Tuning a nanobody against bacterial CutA1

The target is a bacterial divalent cation tolerance protein of the CutA1 family: MKTILVYITTSSEKEALHIGRALVSEKLAASVNMIPSIRSLYWWEGEIQDEGEVIILAKTTASLFESLKDRVAAMHSYVCPCVIAIPIEKGHAPFLEWIEAVTQPGNASL

The starting binder is this nanobody: QVQLVESGGGLVQAGGSLRLSCAASGFTESIIYLHWYRQAPGKEREWVAAINLKTDVTHYADSVKGRFTISRDNAKNTVYLQMNSLKPEDTAVYYCNVFDLKSEDEDDDYWGQGTQVTVSS

Folding the sequences together gives this model.
């Protein structure tokens, strides 16, 4: 089982907490971390935006990525939300095992 | 004040259909999604479906894809959940839910009272 870190940007801490709670409570992520204040520069609709954002870092499994992505898309205020996976190449084995254990596939079991 | 009232639940045989309604009022511009959730006896509340109230784009949990359809009427104050090919596992209290992204209130996650759906074999 491969574990991943999912990087998600949100418009506010309120949105990030709302999404993060859903991901953890629905077992789509083992845990989330929020970075509450970043400054984002990016192109959107022909203009460079300069926005404050909040990052969610979700720890989960590769097999759950599509379900997690779809759930975020169902909650996110952005038209095209940033939801990207970063593979965890190495980690403390008991912690990686914990990620796998608490994220049983989807909503199949608790 | 945001108000949500579900209706349309009932008893139906497996393979049957029901249409649930969520009558909504008091929405702000920062309420972007309406969600359906369900909770079966002794289980955690489970997300079912969502509709983006700005774009009408819909999303579904894997367990209901192809069987359930979320929609809304022209008035934009009622959202429906059409449930087809119902199974005993769909038995639950169904809730509609919205979240206000920019509300200053601590209680910005709004739930209806729920409507019971019972699917008999």
């Amino acid at each position: 089982m491969k574990t991943i870190l999912v990087y998600i940007t949100t418009s506010s801490e309120k949105e990030a907490l709302h999404i993060g709670r859903a991901l953890v409570s629905e077992k789509l992520a083992a845990s989330v971390n929020m970075i509450p204040s970043i400054r984002s520069l990016y192109w959107w609709e022909g203009e460079i935006q300069d926005e404050g954002e909040v990052i969610i870092l979700a720890k989960t499994t590769a097999s759950l990525f599509e379900s997690l992505k779809d759930r975020v898309a169902a909650m996110h205020s952005y038209v095209c939300p940033c939801v990207i996976a970063i593979p965890i190449e190495k980690g403390h084995a008991p912690f990686l095992e914990w990620i796998e254990a608490v994220t049983q596939p989807g909503n199949a079991s608790l | 004040q945001v108000q949500l009232v579900e209706s349309g639940g009932g008893l139906v045989q497996a393979g049957g259909s029901l249409r649930l309604s969520c009558a909504a009022s008091g929405f702000t511009e920062s309420i972007i999604y309406l969600h359906w959730y369900r909770q079966a006896p002794g289980k955690e509340r489970e997300w079912v479906a969502a509709i983006n109230l700005k774009t009408d784009v819909t999303h579904y949990a894997d367990s209901v894809k192809g069987r359930f359809t979320i929609s809304r009427d022209n008035a934009k104050n009622t959202v429906y959940l059409q449930m087809n090919s119902l199974k005993p596992e769909d038995t639950a209290v169904y809730y509609c839910n919205v979240f206000d992204l920019k509300s200053e209130d601590e209680d910005d996650d709004y739930w209806g009272q729920g409507t019971q759906v019972t699917v008999s074999s």

The site spans two helical patches on the target, one carrying K14, E15 and H18, the other D70, R71, A73, A74 and M75, plus loop residues such as H76, S77 and V79. Numbering runs sequentially along each chain, with no antibody scheme. All structures and binding outcomes here are computed predictions, not measurements. Each variant is built on the best design so far, called the reference, and compared with it.

Would I32Y+F99W loosen the predicted grip on the target? No, it stays about the same, so we keep the starting design. In the binder's CDR1, tyrosine rests against target S77 as isoleucine did. In CDR3, the larger tryptophan keeps phenylalanine's contacts with target K14 and H18 and also reaches E15, to no clear benefit.

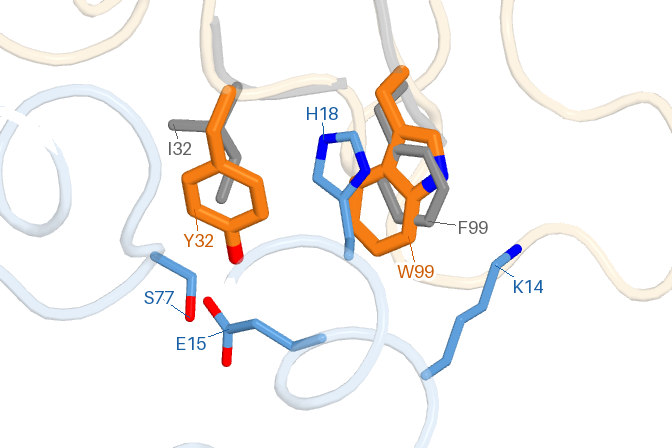
F99W and I32Y beside target K14, E15, H18 and S77, with old side chains gray, new ones orange and target residues blue. Only one of the repeated predictions is pictured each time, with dashes for its possible hydrogen bonds; the text follows the consensus of the predictions, so the two can differ.

Is I32Y+T58P predicted to improve on the reference? Yes, and it becomes the new reference. Y32 again lies against target S77, while CDR2 position 58 makes no lasting contact as either threonine or proline. Proline might steady the local backbone, but the contacts don't explain the gain.

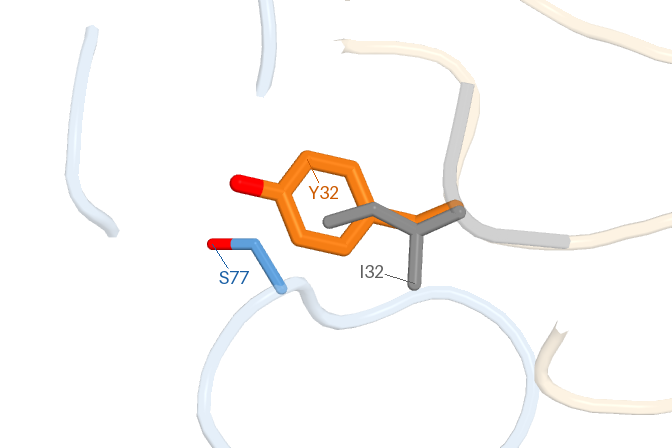
I32Y beside target S77.

Does Y33W+H35V+H59F+F99Q help or hurt predicted binding? It hurts badly, and no reliable bound structure emerges. In the reference, the binder's Y33 hydrogen-bonds to the backbone of target A73 and H76 and nestles against A74, M75 and H76. Tryptophan may fit poorly there, and glutamine removes the ring facing target K14 and H18, but no single change can be blamed.

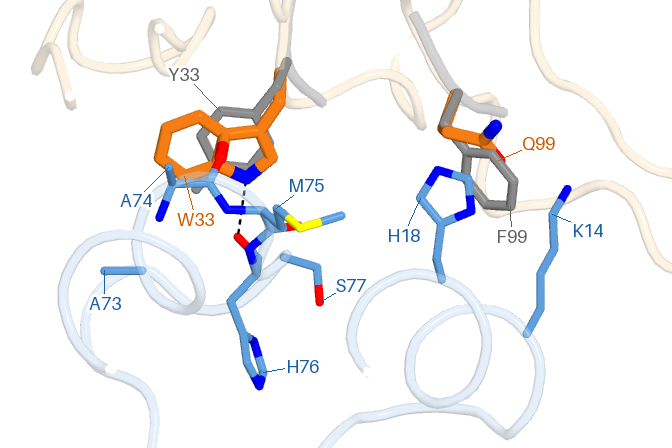
Y33W and F99Q with target K14, H18 and A73 through S77.

Does Y32R+D108Y weaken the modelled hold? Yes, sharply, leaving the binder without a trustworthy placement. D108 in CDR3 had formed a salt bridge with target K14, which tyrosine cannot replace. That is a plausible cause, though the ring against target S77 disappears at the same time.

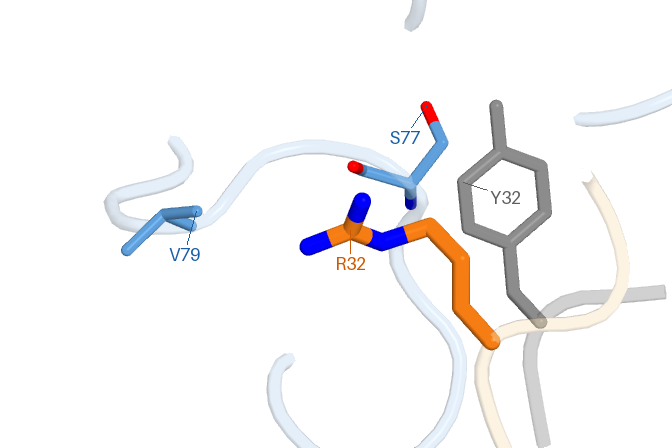
Y32R near target S77 and V79.

Does Y32F+H59L+F99S+D108E cost us any predicted binding? Yes, a great deal, and again the complex is too uncertain to read. Glutamate preserves the charge at 108, but the binder loses the ring at 59 that lay on target A73 and A74, and the ring at 99 that lay on K14 and H18. Those flat surfaces may matter.

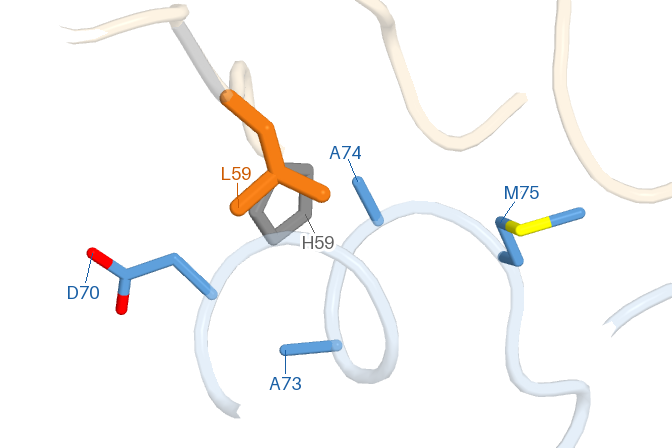
H59L with target D70, A73, A74 and M75, the variant laid onto the earlier design's pose.

Would Y33H+H35Y be expected to lose grip? No, the grip tightens, and both changes carry forward. The smaller H33 still sits against target A74, M75 and H76, with its hydrogen bonds now going to the backbone of A74 and M75. Nearby in CDR1, Y35 presses on target H18 and M75, whereas histidine only grazed R71, A74 and M75. The pair may share this space better, even though binder D108 stops packing against K14.

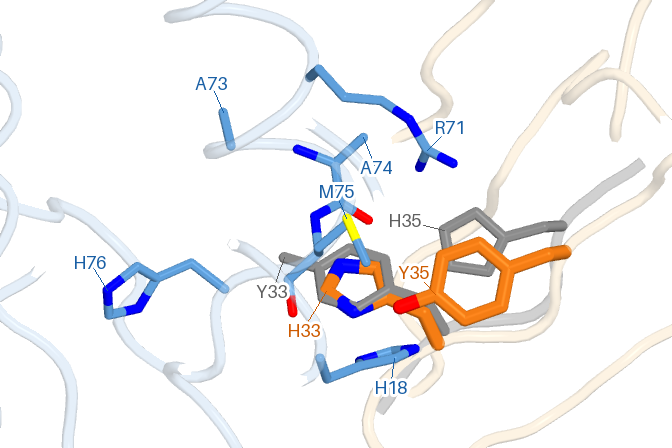
Y33H and H35Y with target H18, R71 and A73 through H76.

Is S103D+D105P a predicted step up? No, it is roughly equal, and the reference stands. Both CDR3 positions drift from target K14, ending the hydrogen bond from the backbone at 103. The backbones of binder K102 and E104 bond to K14 instead, and L101 leans on it, so the loop seems able to compensate.

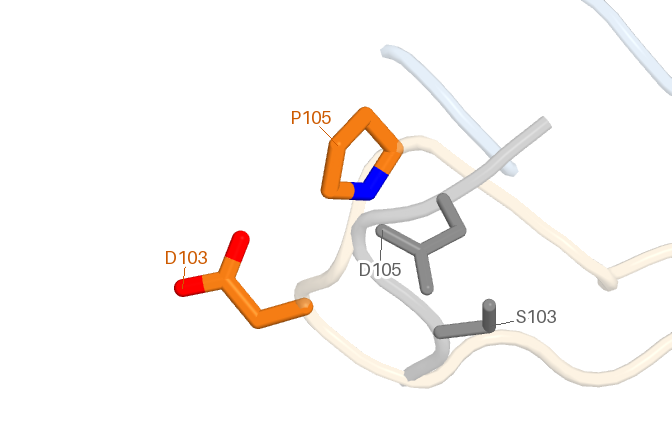
S103D and D105P, with the old binder laid onto the new pose and no target residue close enough to draw.

Does N52Y+T55A+H59K+D100N help or hurt in the model? It hurts severely, with no dependable complex to inspect. Binder positions 52, 55 and 100 only brushed target H76, V79 and K14, respectively. Lysine at 59 puts a flexible, charged chain where a ring covered the target's two alanines, and tyrosine adds bulk at 52. Either could be responsible.

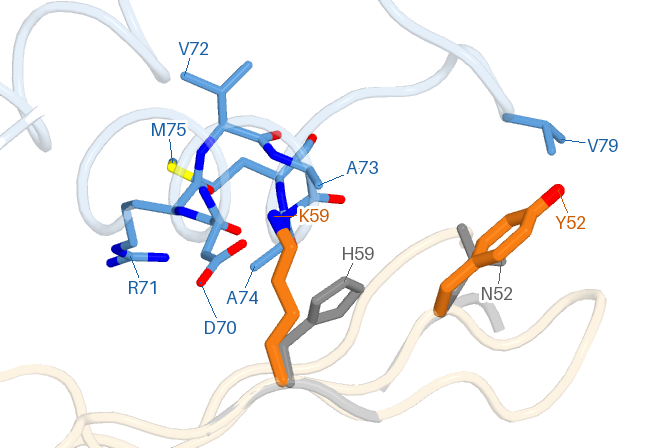
H59K and N52Y with target D70 through M75 and V79, the variant laid onto the earlier design's pose.

Does H59F+L101R reduce the predicted hold? Yes, by a wide margin. F59 covers target A73 and A74 just as histidine did. In CDR3, L101 had rested on target E15, and arginine now makes a salt bridge with it, hydrogen-bonds to S11 and touches S77. These attractive contacts don't explain the loss, and they caution against judging a design by its new bonds.

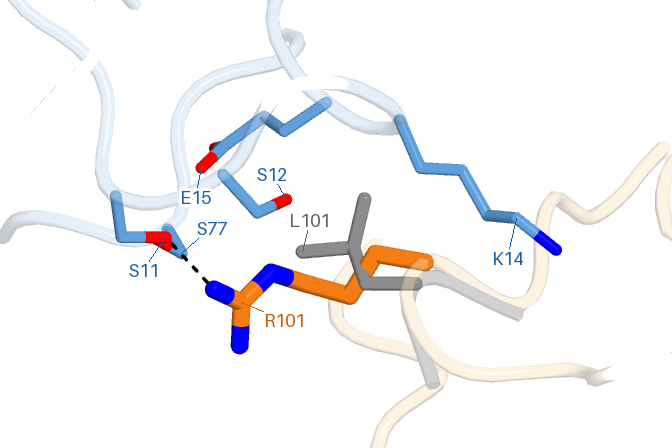
L101R with target S11, S12, K14, E15 and S77.

Does Y35H+H59F+F99W+S103A cost anything in computed binding? No, it gains, and this is our new reference. Position 35 returns to its light touch, F59 lies on target A73 and A74, W99 lies on K14 and H18, and A103 keeps the backbone bond to K14. Elsewhere, binder H33 bonds to the backbone of target A73, L101's backbone bonds to K14, and D108 packs against K14 again.

The credit is shared. Still, F59 is evidently acceptable here, which makes R101 the likelier problem in the previous variant.

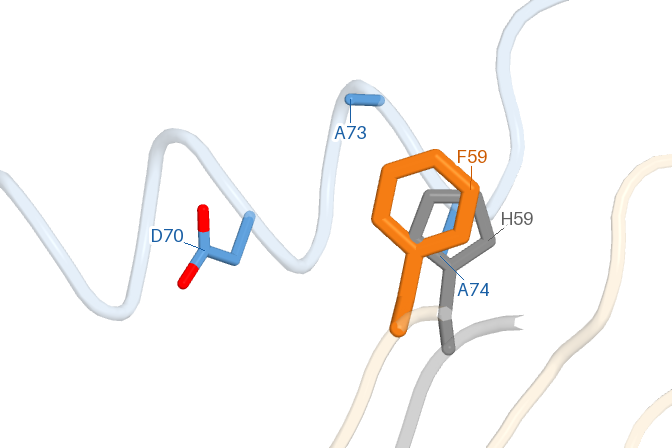
H59F with target D70, A73 and A74.

Would Y32K+D100S loosen the modelled grip? Yes, so we drop it. K32 still meets target S77, and S100 keeps the backbone hydrogen bond to K14. The contacts offer no explanation, though both changes make the binder more positive, which might be unwelcome near the target's lysine.

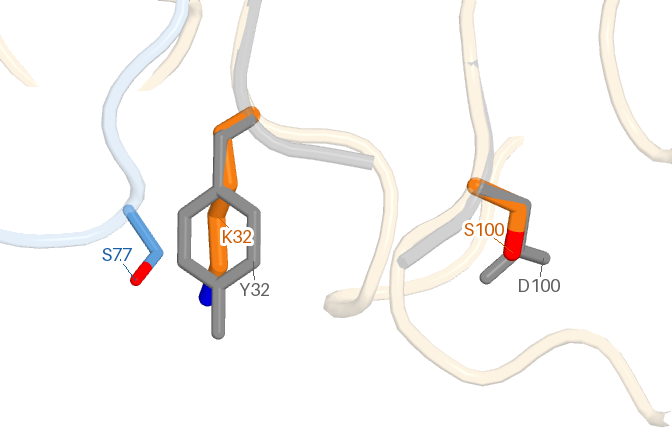
Y32K and D100S, with target S77.

Is Y32F+H35F+F59N+L101G predicted to beat the reference? No, it is a long step backward. F32 stays on target S77 and F35 reaches M75, but N59 retains only A74 of the two alanines. G101 gives up both the E15 contact and the backbone bond to K14, and binder D100 loses its K14 bond too. Glycine may leave CDR3 too flexible to hold that arrangement.

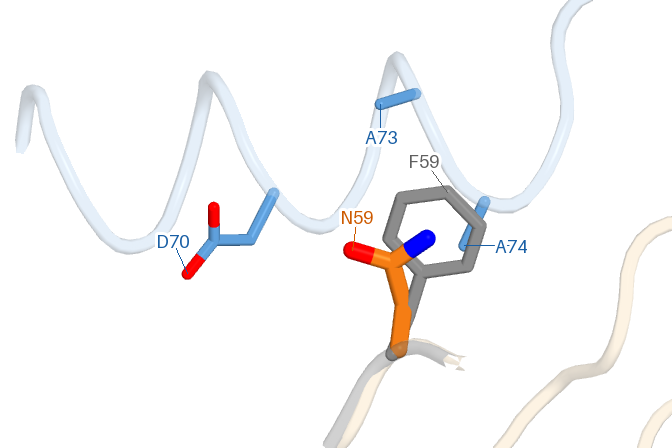
F59N with target D70, A73 and A74.

Does F59H+W99F+L101P+A103S help or hurt the predicted interaction? It hurts. Positions 59, 99 and 103 revert to their starting residues and keep their partners, while P101 merely skims target S12, K14 and E15. As with glycine, the backbone bonds from 100 and 101 to K14 vanish. That suggests leucine supports the loop's shape, although the reversions may also contribute.

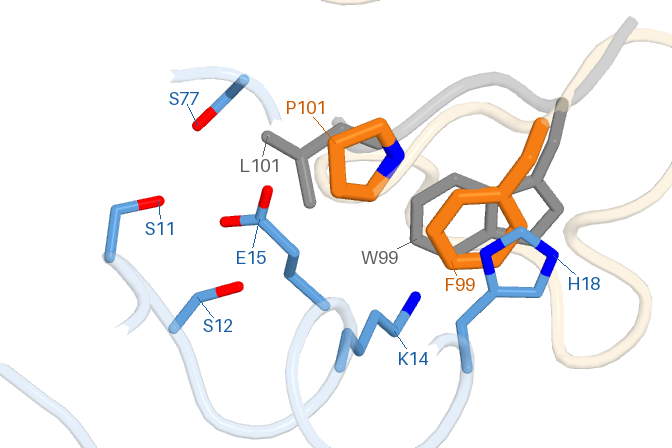
W99F and L101P with target S11, S12, K14, E15, H18 and S77.

Is H35K+A103D expected to lessen the hold? Yes, the hold weakens. D103 keeps the backbone bond to target K14, and binder A50 gains contact with A74. K35 loses histidine's faint contact with target M75 and sits near R71, where like charges could repel. With aspartate at 103 tolerated in an earlier variant, the lysine is the stronger suspect.

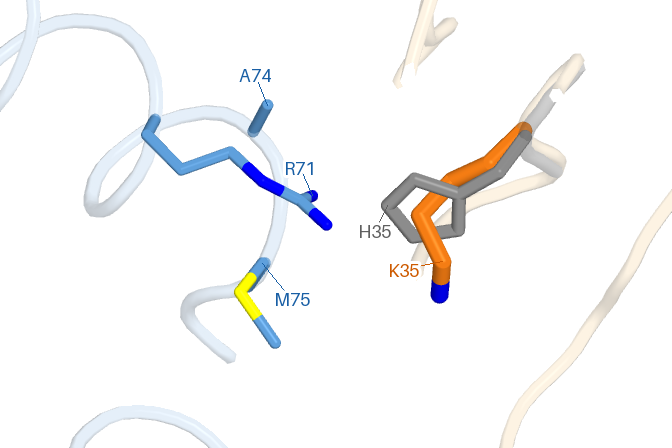
H35K with target R71, A74 and M75.

Does F59Y+K102V cost us in predicted binding? No, binding holds about level, and the reference is unchanged. Y59 covers target A73 and A74 as phenylalanine does, so there appears to be room for a hydroxyl. Binder position 102 hardly meets target K14 with either side chain.

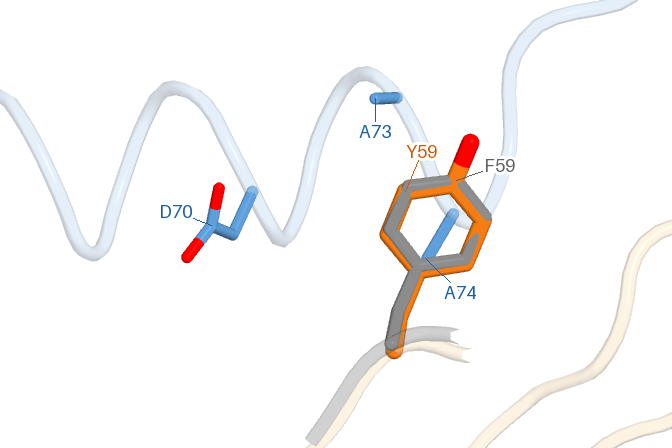
F59Y with target D70, A73 and A74.

Would Y32A+T55G+F59L+A103P lose grip in the model? Yes, a lot. A32 only grazes target H76 and S77, G55 loses threonine's contact with V79, and P103 loses the backbone bond to K14. L59 still reaches both alanines. Binder H35 gains contacts with target A74 and M75, but H33 comes away from M75 and H76. The damage probably comes from several places.

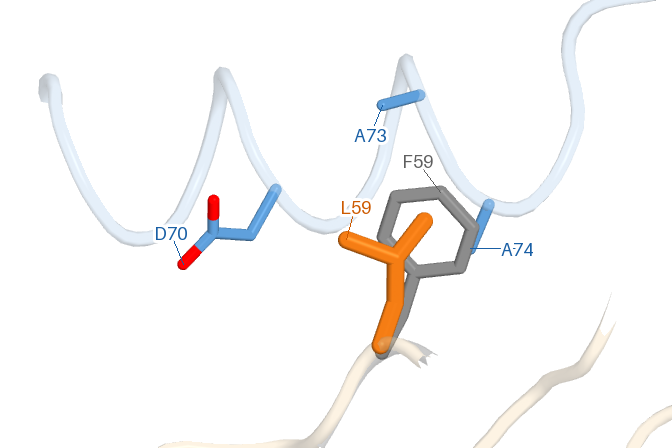
F59L with target D70, A73 and A74.

The best design overall carries I32Y+Y33H+T58P+H59F+F99W+S103A. It has a confidently modelled interface and is predicted to bind far better than the start: QVQLVESGGGLVQAGGSLRLSCAASGFTESIYHLHWYRQAPGKEREWVAAINLKTDVPFYADSVKGRFTISRDNAKNTVYLQMNSLKPEDTAVYYCNVWDLKAEDEDDDYWGQGTQVTVSS

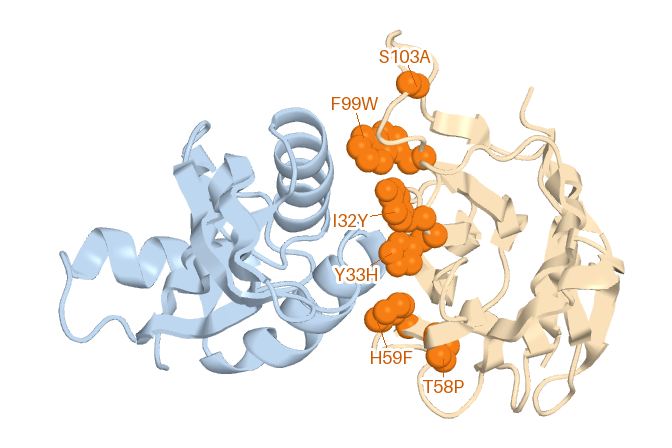
The final complex, with the target pale blue, the binder pale orange and side chains that differ from the start as orange spheres.

Around target A73 through S77, the predictions favor rings. They prefer tyrosine at binder position 32 against S77, a compact histidine at 33 bonding to the exposed backbone, and phenylalanine or tyrosine at 59 across the two alanines. Position 35 can be histidine, or tyrosine in some settings. T55 adds contact with target V79, and P58 comes along without a direct role. The framework contributes too, though it was never varied: Y37 hydrogen-bonds to target R71, W47 lies on R71 and A74, D62 bonds to S67, and K65 pairs with D70.

Around target K14, the predictions favor a CDR3 that offers backbone hydrogen bonds, here from 100, 101 and 103. It is supported by an aromatic at 99 against K14 and H18, leucine at 101 against E15, and aspartate at 108 for the salt bridge. Position 102 looks more forgiving.

The predictions argue against removing the rings at 32, 59 or 99, replacing L101 or D108, and adding positive charge at 32, 35, 59 or 101. Each of these was tried only alongside other changes, so they are leads to test one at a time.